An antibody aimed at this site on a post-transcriptional regulator from an unclassified Granulicatella faced a mixed chemical problem. A loop with exposed backbone groups and tyrosine rings lay among helices bearing both acidic and hydrophobic side chains. Covering such a surface means shielding its nonpolar parts while replacing the hydrogen bonds that its polar groups make with water.

Target sequence: MLQILMTMSKLDKWIALKVDDFHQKGYSYVCEQDICEYLYHFLWRRQKPEYYVEQVNSIIRITPNHFFDYKTLQIQVTPIQSLDDLDFSELI

Starting antibody Fv: VH: EVQLLESGGRLVQPGGSLTLSCAASGFTVSSYDMSWLRQAPGKGLEWVSGIESRRNYTYYAASVKGRFTISRDNSKNTLYLQMNSLTADDTAVYYCAKFSRSSSTSEYNAYWGQGTLVTVSS VL: DIQMTQSPSTLSASVGDRVNITCRASQSIYNMLAWYQQKPGKAPKFLMYKASILATGVPSRFSGSGSGTEFTLTISSLQPDDFATYYCQHLFKVPSTFGQGTKVEIK

Structure prediction before any mutation:
């Protein structure tokens, strides 16, 4: 938790801009924490990209369709077994 | 204590204009997402318009887009709804609502005022 | 726009009954649904969000379930204070439309 918060400070403005993008498309109930969970629990669940530019590209490429497809899987199936494999320490 | 007090509702002729006010206390209007909602007599709830604390984005229901304008005056801690080109379909009790989200607790709350009646009649 | 349809429109029940109210969306809204309670002459009261998370101060006899297009509000043991009209609202995409309401009245 603390390591994620410290890491996210480098990406905070990019995550905020992605949230702005969602809101402009009408998805006004999506927040920064939703994007963070998508990044760490899905896109980067096995490994966070090593380079900053790759991390930023991951954020830029998030689309509502892909984001909500993940939310469907998280709700309907049991992704918990996958979540147990997350290692936040290797992303620093 | 969060309080919301709508005012400005009255009888208006079709095609007329009206501005509703929502005086807020117990919180700063600019720090929270806020909305106008309405309920025609004997009918259900309808979302009308919203304004975000985030970059002041505004949103409108299709039925009012282009005719209504949501705004706020932070010096008066007041939310407004400017209504133009009114029709009988706009007759309703109008509610002001404050929304809050807490990312740390995943809480979400909605606080509503008591409403103000707008009647559009020929 | 996403249409929200509630059923039944009216439900007659007695104190102590288990009550189920259904809300259906015209397309998937995932779990992005809120429920409200409204008594005559009063503003709506917020009950829950994300389909199942109770707002602060809401009695535990209220519960919610569902995802995608179909959702249910359940009152496990109806109390006198629970006779009211209930509305669902999606929180997925603007405009955040409401269902037409379900009135729960005394049998």
């Amino acid at each position: 938790m603390l390591q994620i918060l410290m890491t996210m400070s480098k990406l905070d403005k990019w995550i905020a801009l992605k949230v702005d993008d969602f809101h402009q498309k009408g998805y006004s109930y999506v927040c920064e924490q939703d994007i963070c969970e998508y990044l760490y629990h899905f896109l980067w669940r096995r490994q966070k990209p090593e380079y900053y530019v790759e991390q930023v590209n991951s954020i830029i490429r998030i689309t509502p369709n892909h984001f909500f497809d993940y939310k469907t899987l998280q709700i309907q199936v049991t992704p918990i077994q996958s979540l147990d494999d997350l290692d936040f320490s290797e992303l620093i | 204590e969060v309080q919301l007090l709508e005012s400005g509702g009255r009888l208006v002729q079709p095609g007329g204009s009206l501005t509703l006010s929502c005086a807020a206390s117990g919180f700063t209007v600019s720090s929270y997402d806020m909305s106008w909602l309405r309920q025609a007599p004997g009918k259900g709830l309808e979302w009308v318009s919203g304004i975000e604390s985030r970059r002041n984005y505004t949103y409108y229901a299709a039925s009012v887009k282009g005719r209504f304008t949501i705004s706020r005056d932070n010096s008066k801690n007041t939310l407004y709804l400017q209504m133009n080109s009114l029709t009988a379909d706009d007759t309703a009790v109008y509610y002001c609502a404050k929304f809050s989200r807490s990312s740390s607790t995943s809480e979400y709350n909605a606080y509503w005022g008591q409403g103000t009646l707008v009647t559009v009649s020929s | 726009d996403i249409q929200m349809t509630q059923s039944p429109s009216t439900l007659s029940a007695s104190v102590g009954d288990r009550v189920n109210i259904t809300c259906r969306a015209s397309q998937s809204i995932y779990n992005m649904l809120a429920w409200y309670q409204q008594k005559p002459g009063k503003a709506p009261k917020f009950l829950m969000y994300k389909a199942s998370i109770l707002a602060t101060g809401v009695p535990s006899r209220f519960s919610g379930s569902g995802s995608g297009t179909e959702f249910t509000l359940t009152i496990s043991s109806l109390q006198p204070d629970d006779f009211a009209t209930y509305y669902c609202q999606h929180l997925f995409k603007v405009p955040s439309t409401f269902g037409q309401g379900t009135k729960v009245e005394i049998k």

All structures and binding effects described here were predicted by computation, and none was measured in a laboratory. Antibody residues carry a VH or VL prefix and are numbered sequentially along each chain; unprefixed residues belong to the target.

At the start, CDR-H2 covered the helix from Ala16 to Gln24, CDR-H3 and CDR-L3 met the loop from Gly26 to Tyr29, and CDR-L1 rested against Phe68, Thr72 and Ile75. Each step applied script-chosen mutations to the template, meaning the best design so far.

Step 1, VH Y108W/VL F92L, strengthened the modelled interaction and became the template. In CDR-H3, the tryptophan only grazed Tyr29, as the tyrosine had, while in CDR-L3 the leucine took over the phenylalanine's packing against Tyr27 and Phe68. Elsewhere, VH Phe99 replaced VH Arg101 against Tyr29, VL Met32 reached Phe68, and VH Ser106 hydrogen-bonded to Gln33. The benefit may have come from this resettling, and neither mutation could be credited alone.

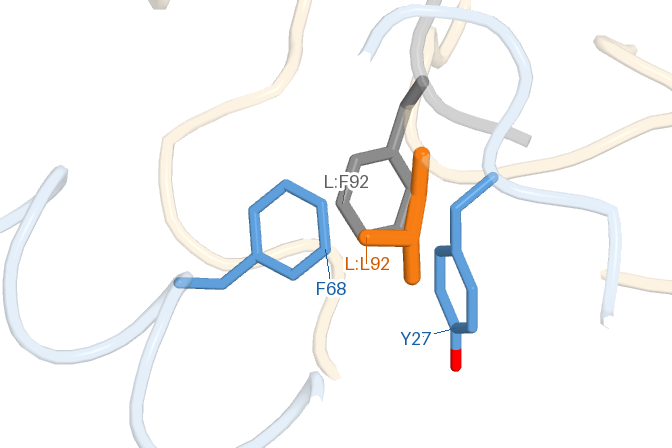
VL F92L beside Tyr27 and Phe68, with the old side chain gray, the new one orange and target residues blue. Dashes in these pictures mark polar contacts in a single prediction; a bond that most other predictions lack is treated as absent in the text.

In step 2, VH R101Y made the modelled interaction much weaker and was discarded. The CDR-H3 arginine had formed a salt bridge with Asp34, lain against Cys31 and hydrogen-bonded to the Tyr29 backbone. The variant could not be placed reliably, so its contacts were unknown, but losing the charge that complemented Asp34 was a plausible cause.

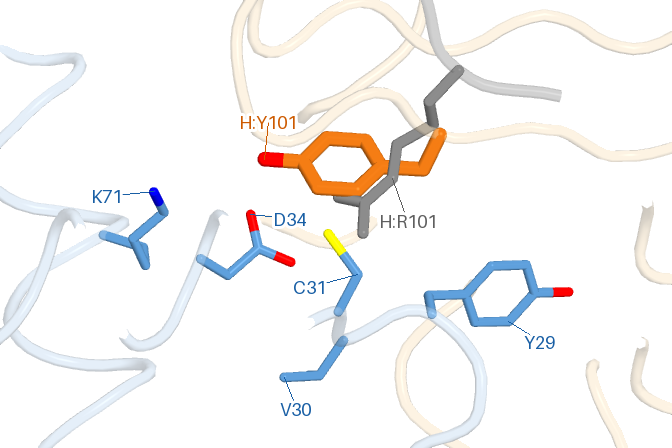
VH R101Y near Tyr29, Cys31 and Asp34, with the variant superimposed on the template's pose.

Step 3 combined VH E52S/VL K93F and left the modelled interaction about the same, so the template stayed. The CDR-H2 serine kept the glutamate's hydrogen bond to His23 but lost its packing against His23 and Ser28. The CDR-L3 phenylalanine lay on Gly26 and Tyr27, like the lysine. VH Trp108 closed on Tyr29, and VL Lys50 no longer sat near the like-charged Lys71, so gains and losses may have cancelled.

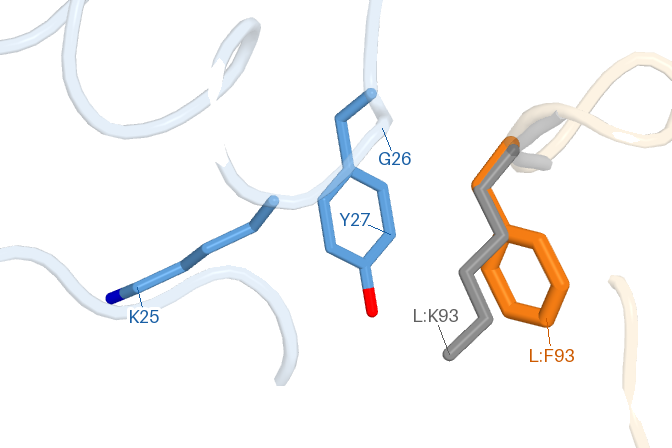
VL K93F beside Lys25, Gly26 and Tyr27.

With VL V94Q in step 4, the modelled interaction grew stronger, and the mutation was carried forward. This CDR-L3 position kept its main-chain hydrogen bond to the Gly26 backbone, while trading the valine's packing there for a hydrogen bond to Ser28. VH Trp108 also settled against Tyr29. An amide probably suited this polar stretch of loop better than a hydrocarbon did.

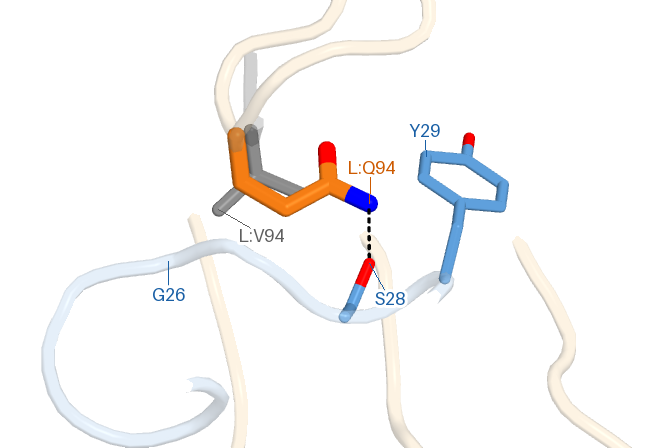
VL V94Q beside Gly26, Ser28 and Tyr29.

VH Y57F, in step 5, made no appreciable difference to the modelled interaction and was not kept. The CDR-H2 tyrosine had leaned on His23, and phenylalanine touched Asp20 and Gln24 as well, while VL Ser96 lost its hydrogen bond to Tyr29. The ring's hydroxyl appeared dispensable.

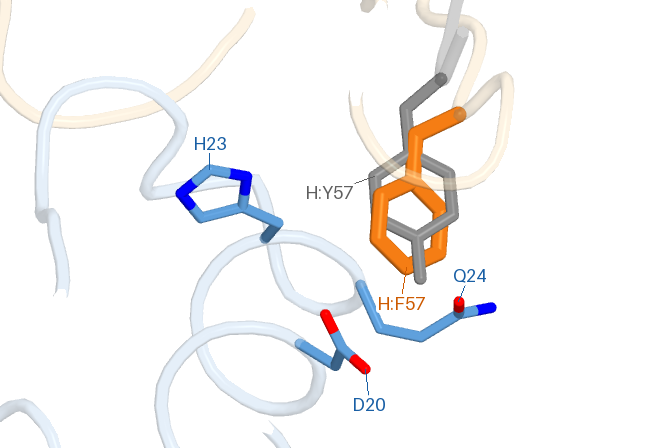
VH Y57F beside Asp20, His23 and Gln24.

Step 6 tried VH Y57S, and the modelled interaction weakened, leaving the template as it was. Serine made no lasting contact where the ring had covered His23. Nearby, VH Arg55 shifted onto His23 and gave up its salt bridge with Asp20. Since phenylalanine had been tolerated, the ring seemed to be what mattered, perhaps also for positioning its neighbour.

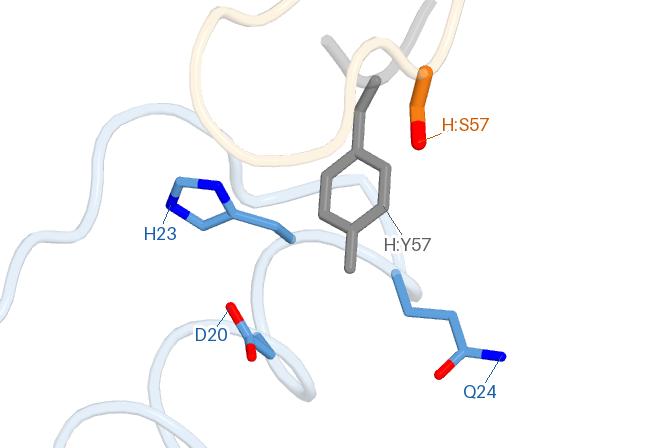
VH Y57S beside Asp20, His23 and Gln24.

In step 7, VH R101Y/VL L92F weakened the modelled interaction greatly and was dropped. Tyrosine still touched Cys31 but lacked the arginine's links to Asp34 and the Tyr29 backbone. Phenylalanine covered Tyr27 and Phe68 as leucine had, although CDR-L1 lost packing against Phe68 and Asp69. Given step 2, removing the arginine was the likelier cause.

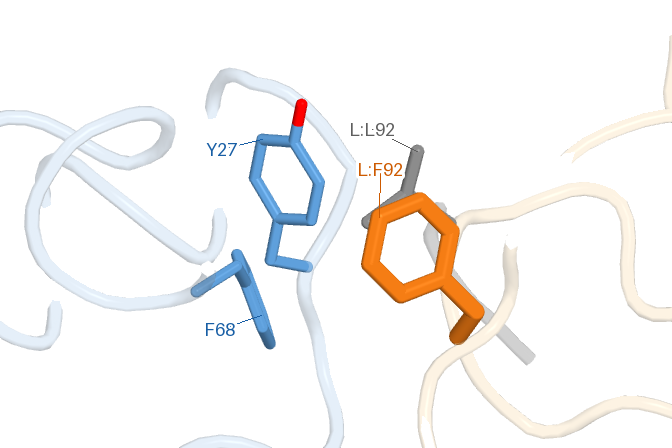
VL L92F beside Tyr27 and Phe68.

Step 8, VL S52Y/L92Q, left the modelled interaction essentially level and was not adopted. The CDR-L2 position stayed clear of the target with either side chain, and glutamine preserved the leucine's contacts with Tyr27 and Phe68. Meanwhile VH Arg54 let go of Ala16, Val19 and Asp20 as VH Arg55 picked up Val19 and Glu32, suggesting that these neighbours could partly cover for each other.

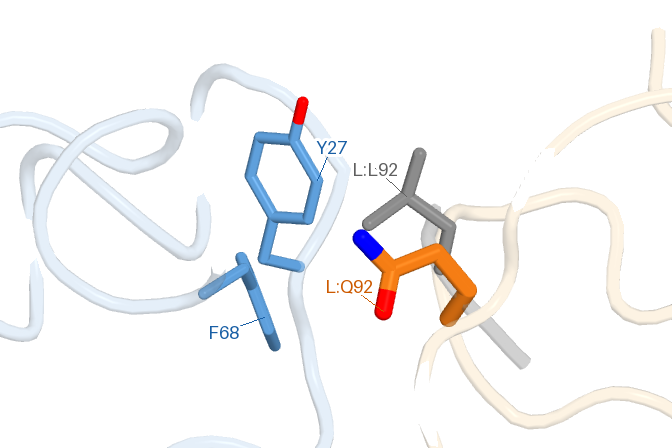
VL L92Q beside Tyr27 and Phe68.

VH W108I gave a weaker modelled interaction in step 9, so the tryptophan stayed. Its indole had rested against Tyr29, which isoleucine scarcely reached. With no other contact changing, hydrophobic character alone seemed insufficient: the position probably needed the reach and broad face of the fused rings.

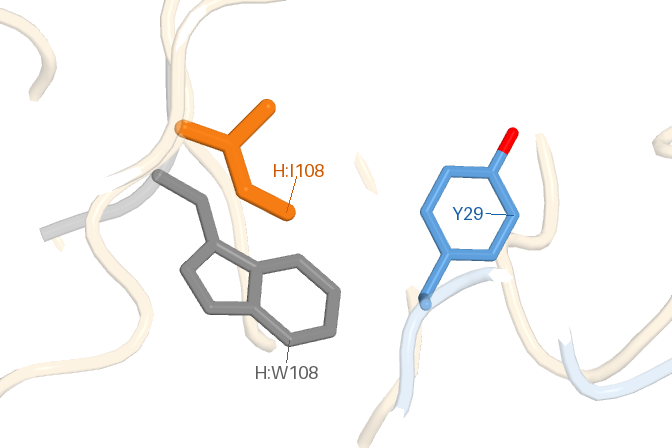
VH W108I beside Tyr29.

After VL K93L in step 10, the modelled interaction was much as before, and the template was retained. Leucine lay against Gly26 and Tyr27 just as lysine had. The lysine therefore probably contributed through its nonpolar length or its backbone, with little need for the charge.

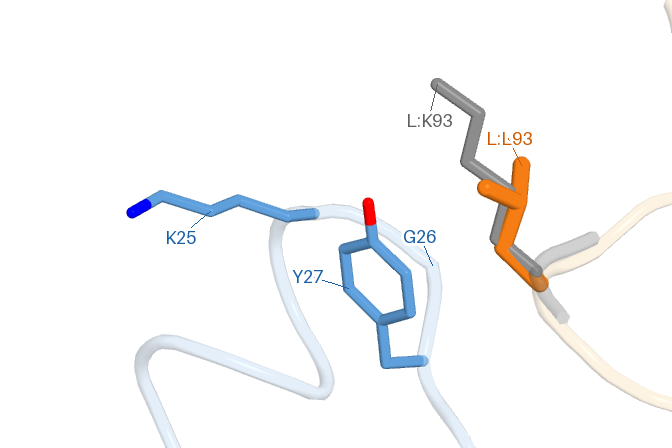
VL K93L beside Lys25, Gly26 and Tyr27.

Step 11 introduced VH A110S/VL A55V, which made the modelled interaction stronger, and both mutations entered the template. Neither position, in CDR-H3 and CDR-L2 respectively, touched the target consistently before or after, and the hydrogen bond from VL Ser96 to Tyr29 disappeared. The contacts did not explain the gain, and the two mutations were not tested separately.

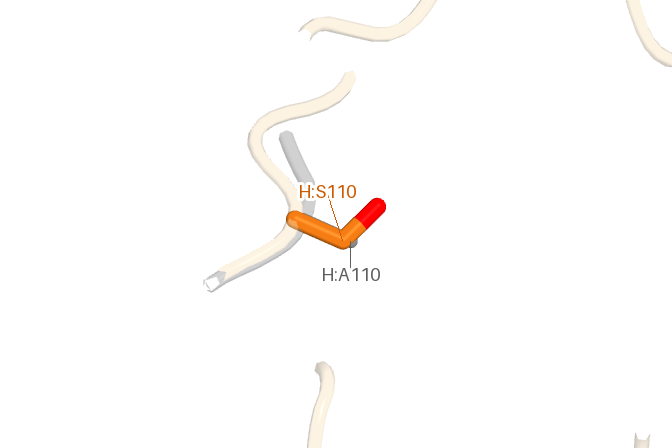
VH A110S, with no target residue near enough to be drawn.

In step 12, VL L92F alone had no clear effect on the modelled interaction, and leucine remained. Either side chain covered Tyr27 and Phe68. Among other shifts, VL Asn31 moved from Thr72 to Ile75, and VH Arg101 regained its bond to the Tyr29 backbone. This tolerance further implicated the arginine mutation in step 7.

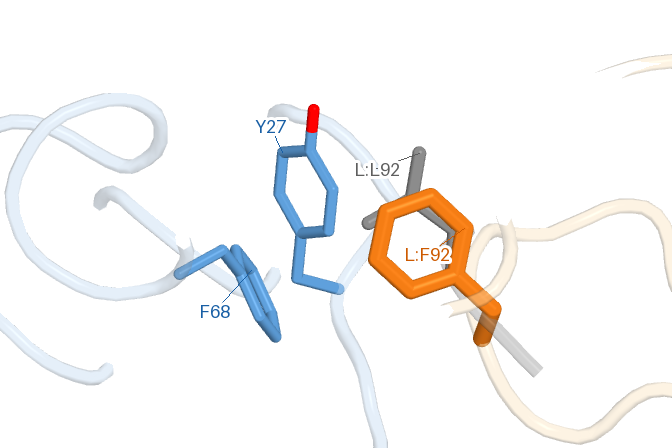
VL L92F with Tyr27 and Phe68.

Step 13, VH R54K, left the modelled interaction roughly unchanged and was not carried forward. The CDR-H2 arginine had paired with Asp20 and Glu32, bonded to the Ala16 backbone and lain across Val19 and His23, whereas lysine held no stable contact. VH Arg55 took over at Ala16, Val19 and His23, which probably explained why losing so well connected a residue cost so little.

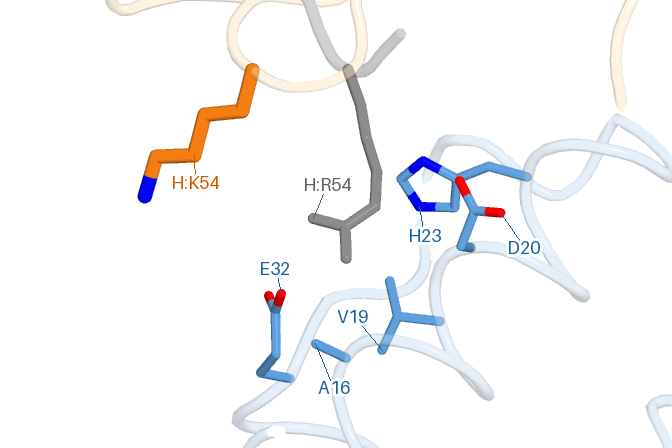
VH R54K among Ala16, Val19, Asp20, His23 and Glu32.

With VL K93S/Q94Y in step 14, the modelled interaction became far weaker, and the pair was rejected. Serine kept the lysine's contacts with Gly26 and Tyr27. Tyrosine preserved the backbone bond to Gly26 but replaced the glutamine's hydrogen bond to Ser28 with packing against Ser28 and Tyr29. New hydrogen bonds from VH Glu52 to Ser28 and VL Ser96 to Tyr29 did not compensate. A bulky ring may have fitted poorly here, though the serine could have shared the blame.

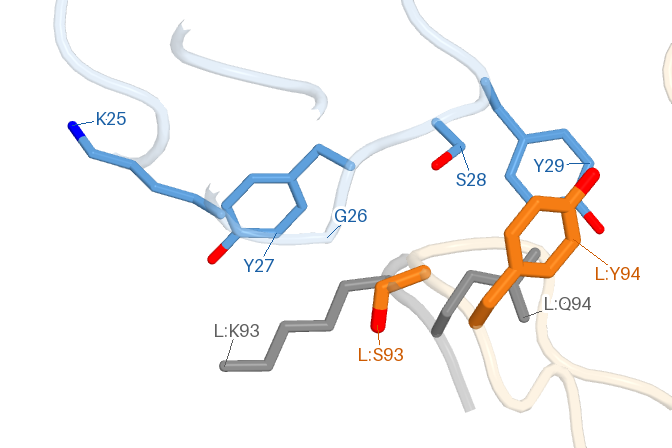
VL K93S/Q94Y along the target segment from Lys25 to Tyr29.

Step 15 repeated VH Y57F on the newer template, and the modelled interaction again held steady, so tyrosine stayed. Both rings rested on His23 and Gln24, and VL Asn31 lost a backbone hydrogen bond to Thr72. Once more the hydroxyl seemed to add little.

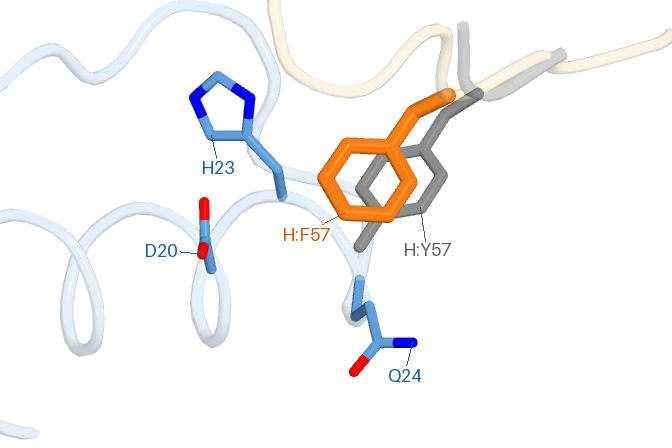
VH Y57F with Asp20, His23 and Gln24.

VH D33E, in step 16, strengthened the modelled interaction and joined the template. The CDR-H1 aspartate had only brushed Ser28, whereas glutamate hydrogen-bonded to it and lay against Tyr29. The extra methylene apparently brought the same charged group within reach of the loop. VL Gln94 also gained packing against Gly26, while VL contacts with Thr72 and Gln76 were lost.

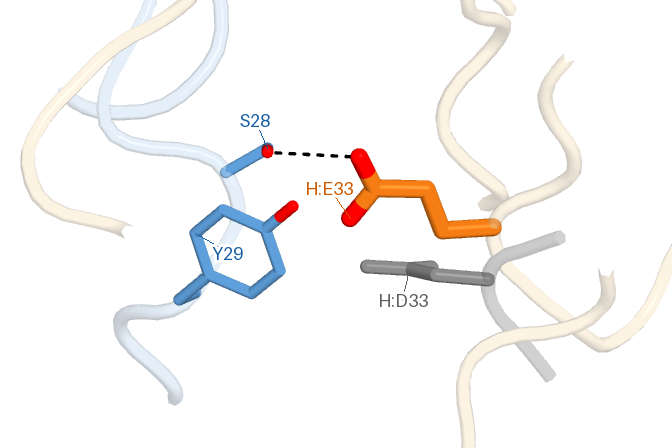
VH D33E beside Ser28 and Tyr29.

In step 17, VH F99L/R101Y produced a weaker modelled interaction and was set aside. Within CDR-H3, leucine maintained the phenylalanine's contact with Tyr29, but tyrosine found no steady partner in place of the arginine's Cys31 and Asp34. The missing salt bridge was again the likely cost, and the leucine's own effect remained unresolved.

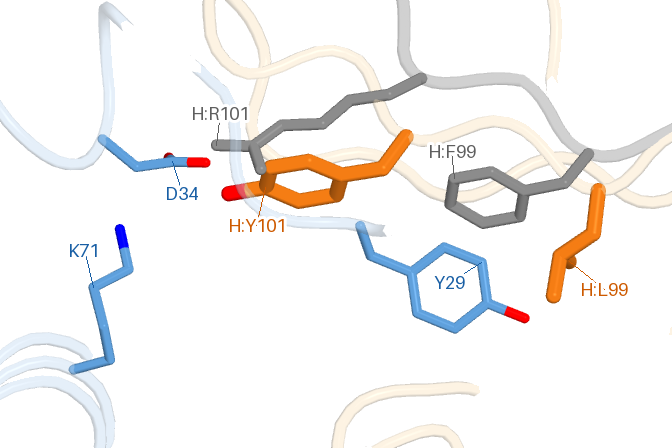
VH F99L/R101Y near Tyr29, Asp34 and Lys71, with the template superimposed on the variant's pose.

Step 18, VH R101Y/VL I53T, sharply weakened the modelled interaction, and the template stood. Tyrosine kept the contact with Cys31 but not the salt bridge to Asp34, and VH Tyr59 came away from Ser28. The CDR-L2 position had no persistent contact as isoleucine or threonine, so the evidence again pointed to the arginine.

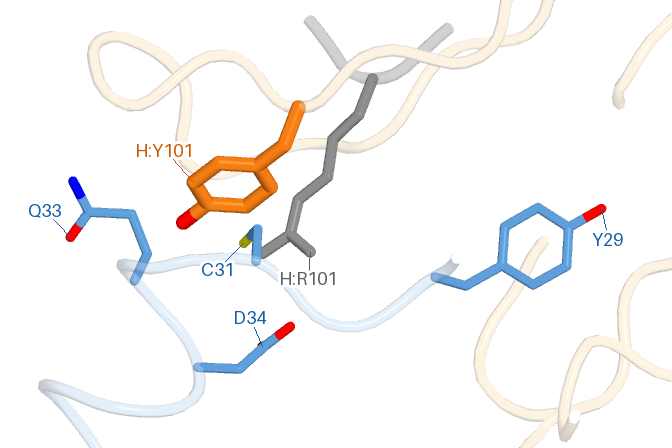
VH R101Y beside Tyr29, Cys31, Gln33 and Asp34.

The best design was the template from step 16, carrying VH D33E/Y108W/A110S and VL A55V/F92L/V94Q. Its modelled interaction was far stronger than that of the starting antibody, and its interface was predicted with confidence.

Final sequence: VH: EVQLLESGGRLVQPGGSLTLSCAASGFTVSSYEMSWLRQAPGKGLEWVSGIESRRNYTYYAASVKGRFTISRDNSKNTLYLQMNSLTADDTAVYYCAKFSRSSSTSEWNSYWGQGTLVTVSS VL: DIQMTQSPSTLSASVGDRVNITCRASQSIYNMLAWYQQKPGKAPKFLMYKASILVTGVPSRFSGSGSGTEFTLTISSLQPDDFATYYCQHLLKQPSTFGQGTKVEIK

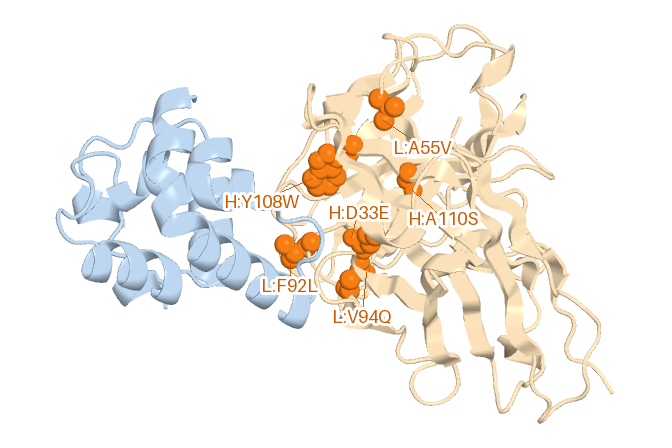
The final complex, with the target pale blue, the antibody pale orange and side chains that differ from the start as orange spheres.

Overall, the predictions favored a binder that surrounded the Gly26 to Tyr29 loop and met the acidic residues on either side with positive charge. Ser28 was best served by polar side chains long enough to reach it, VH Glu33 and VL Gln94, the latter also pairing its backbone with Gly26. Tyr29 was covered by the large ring of VH Trp108, together with VH Phe99 and VL Leu91. VH Arg101 supplied the charge for Asp34, and VH Arg54 and VH Arg55 shared that role at Asp20 and Glu32. His23 favored an aromatic ring at VH 57, with or without a hydroxyl.

The predictions allowed more freedom at VL 92 and VL 93, where medium or large side chains of differing chemistry were tolerated. The changes to avoid were tyrosine in place of VH Arg101, smaller nonaromatic side chains at VH 57 or VH 108, and the combination VL K93S/Q94Y.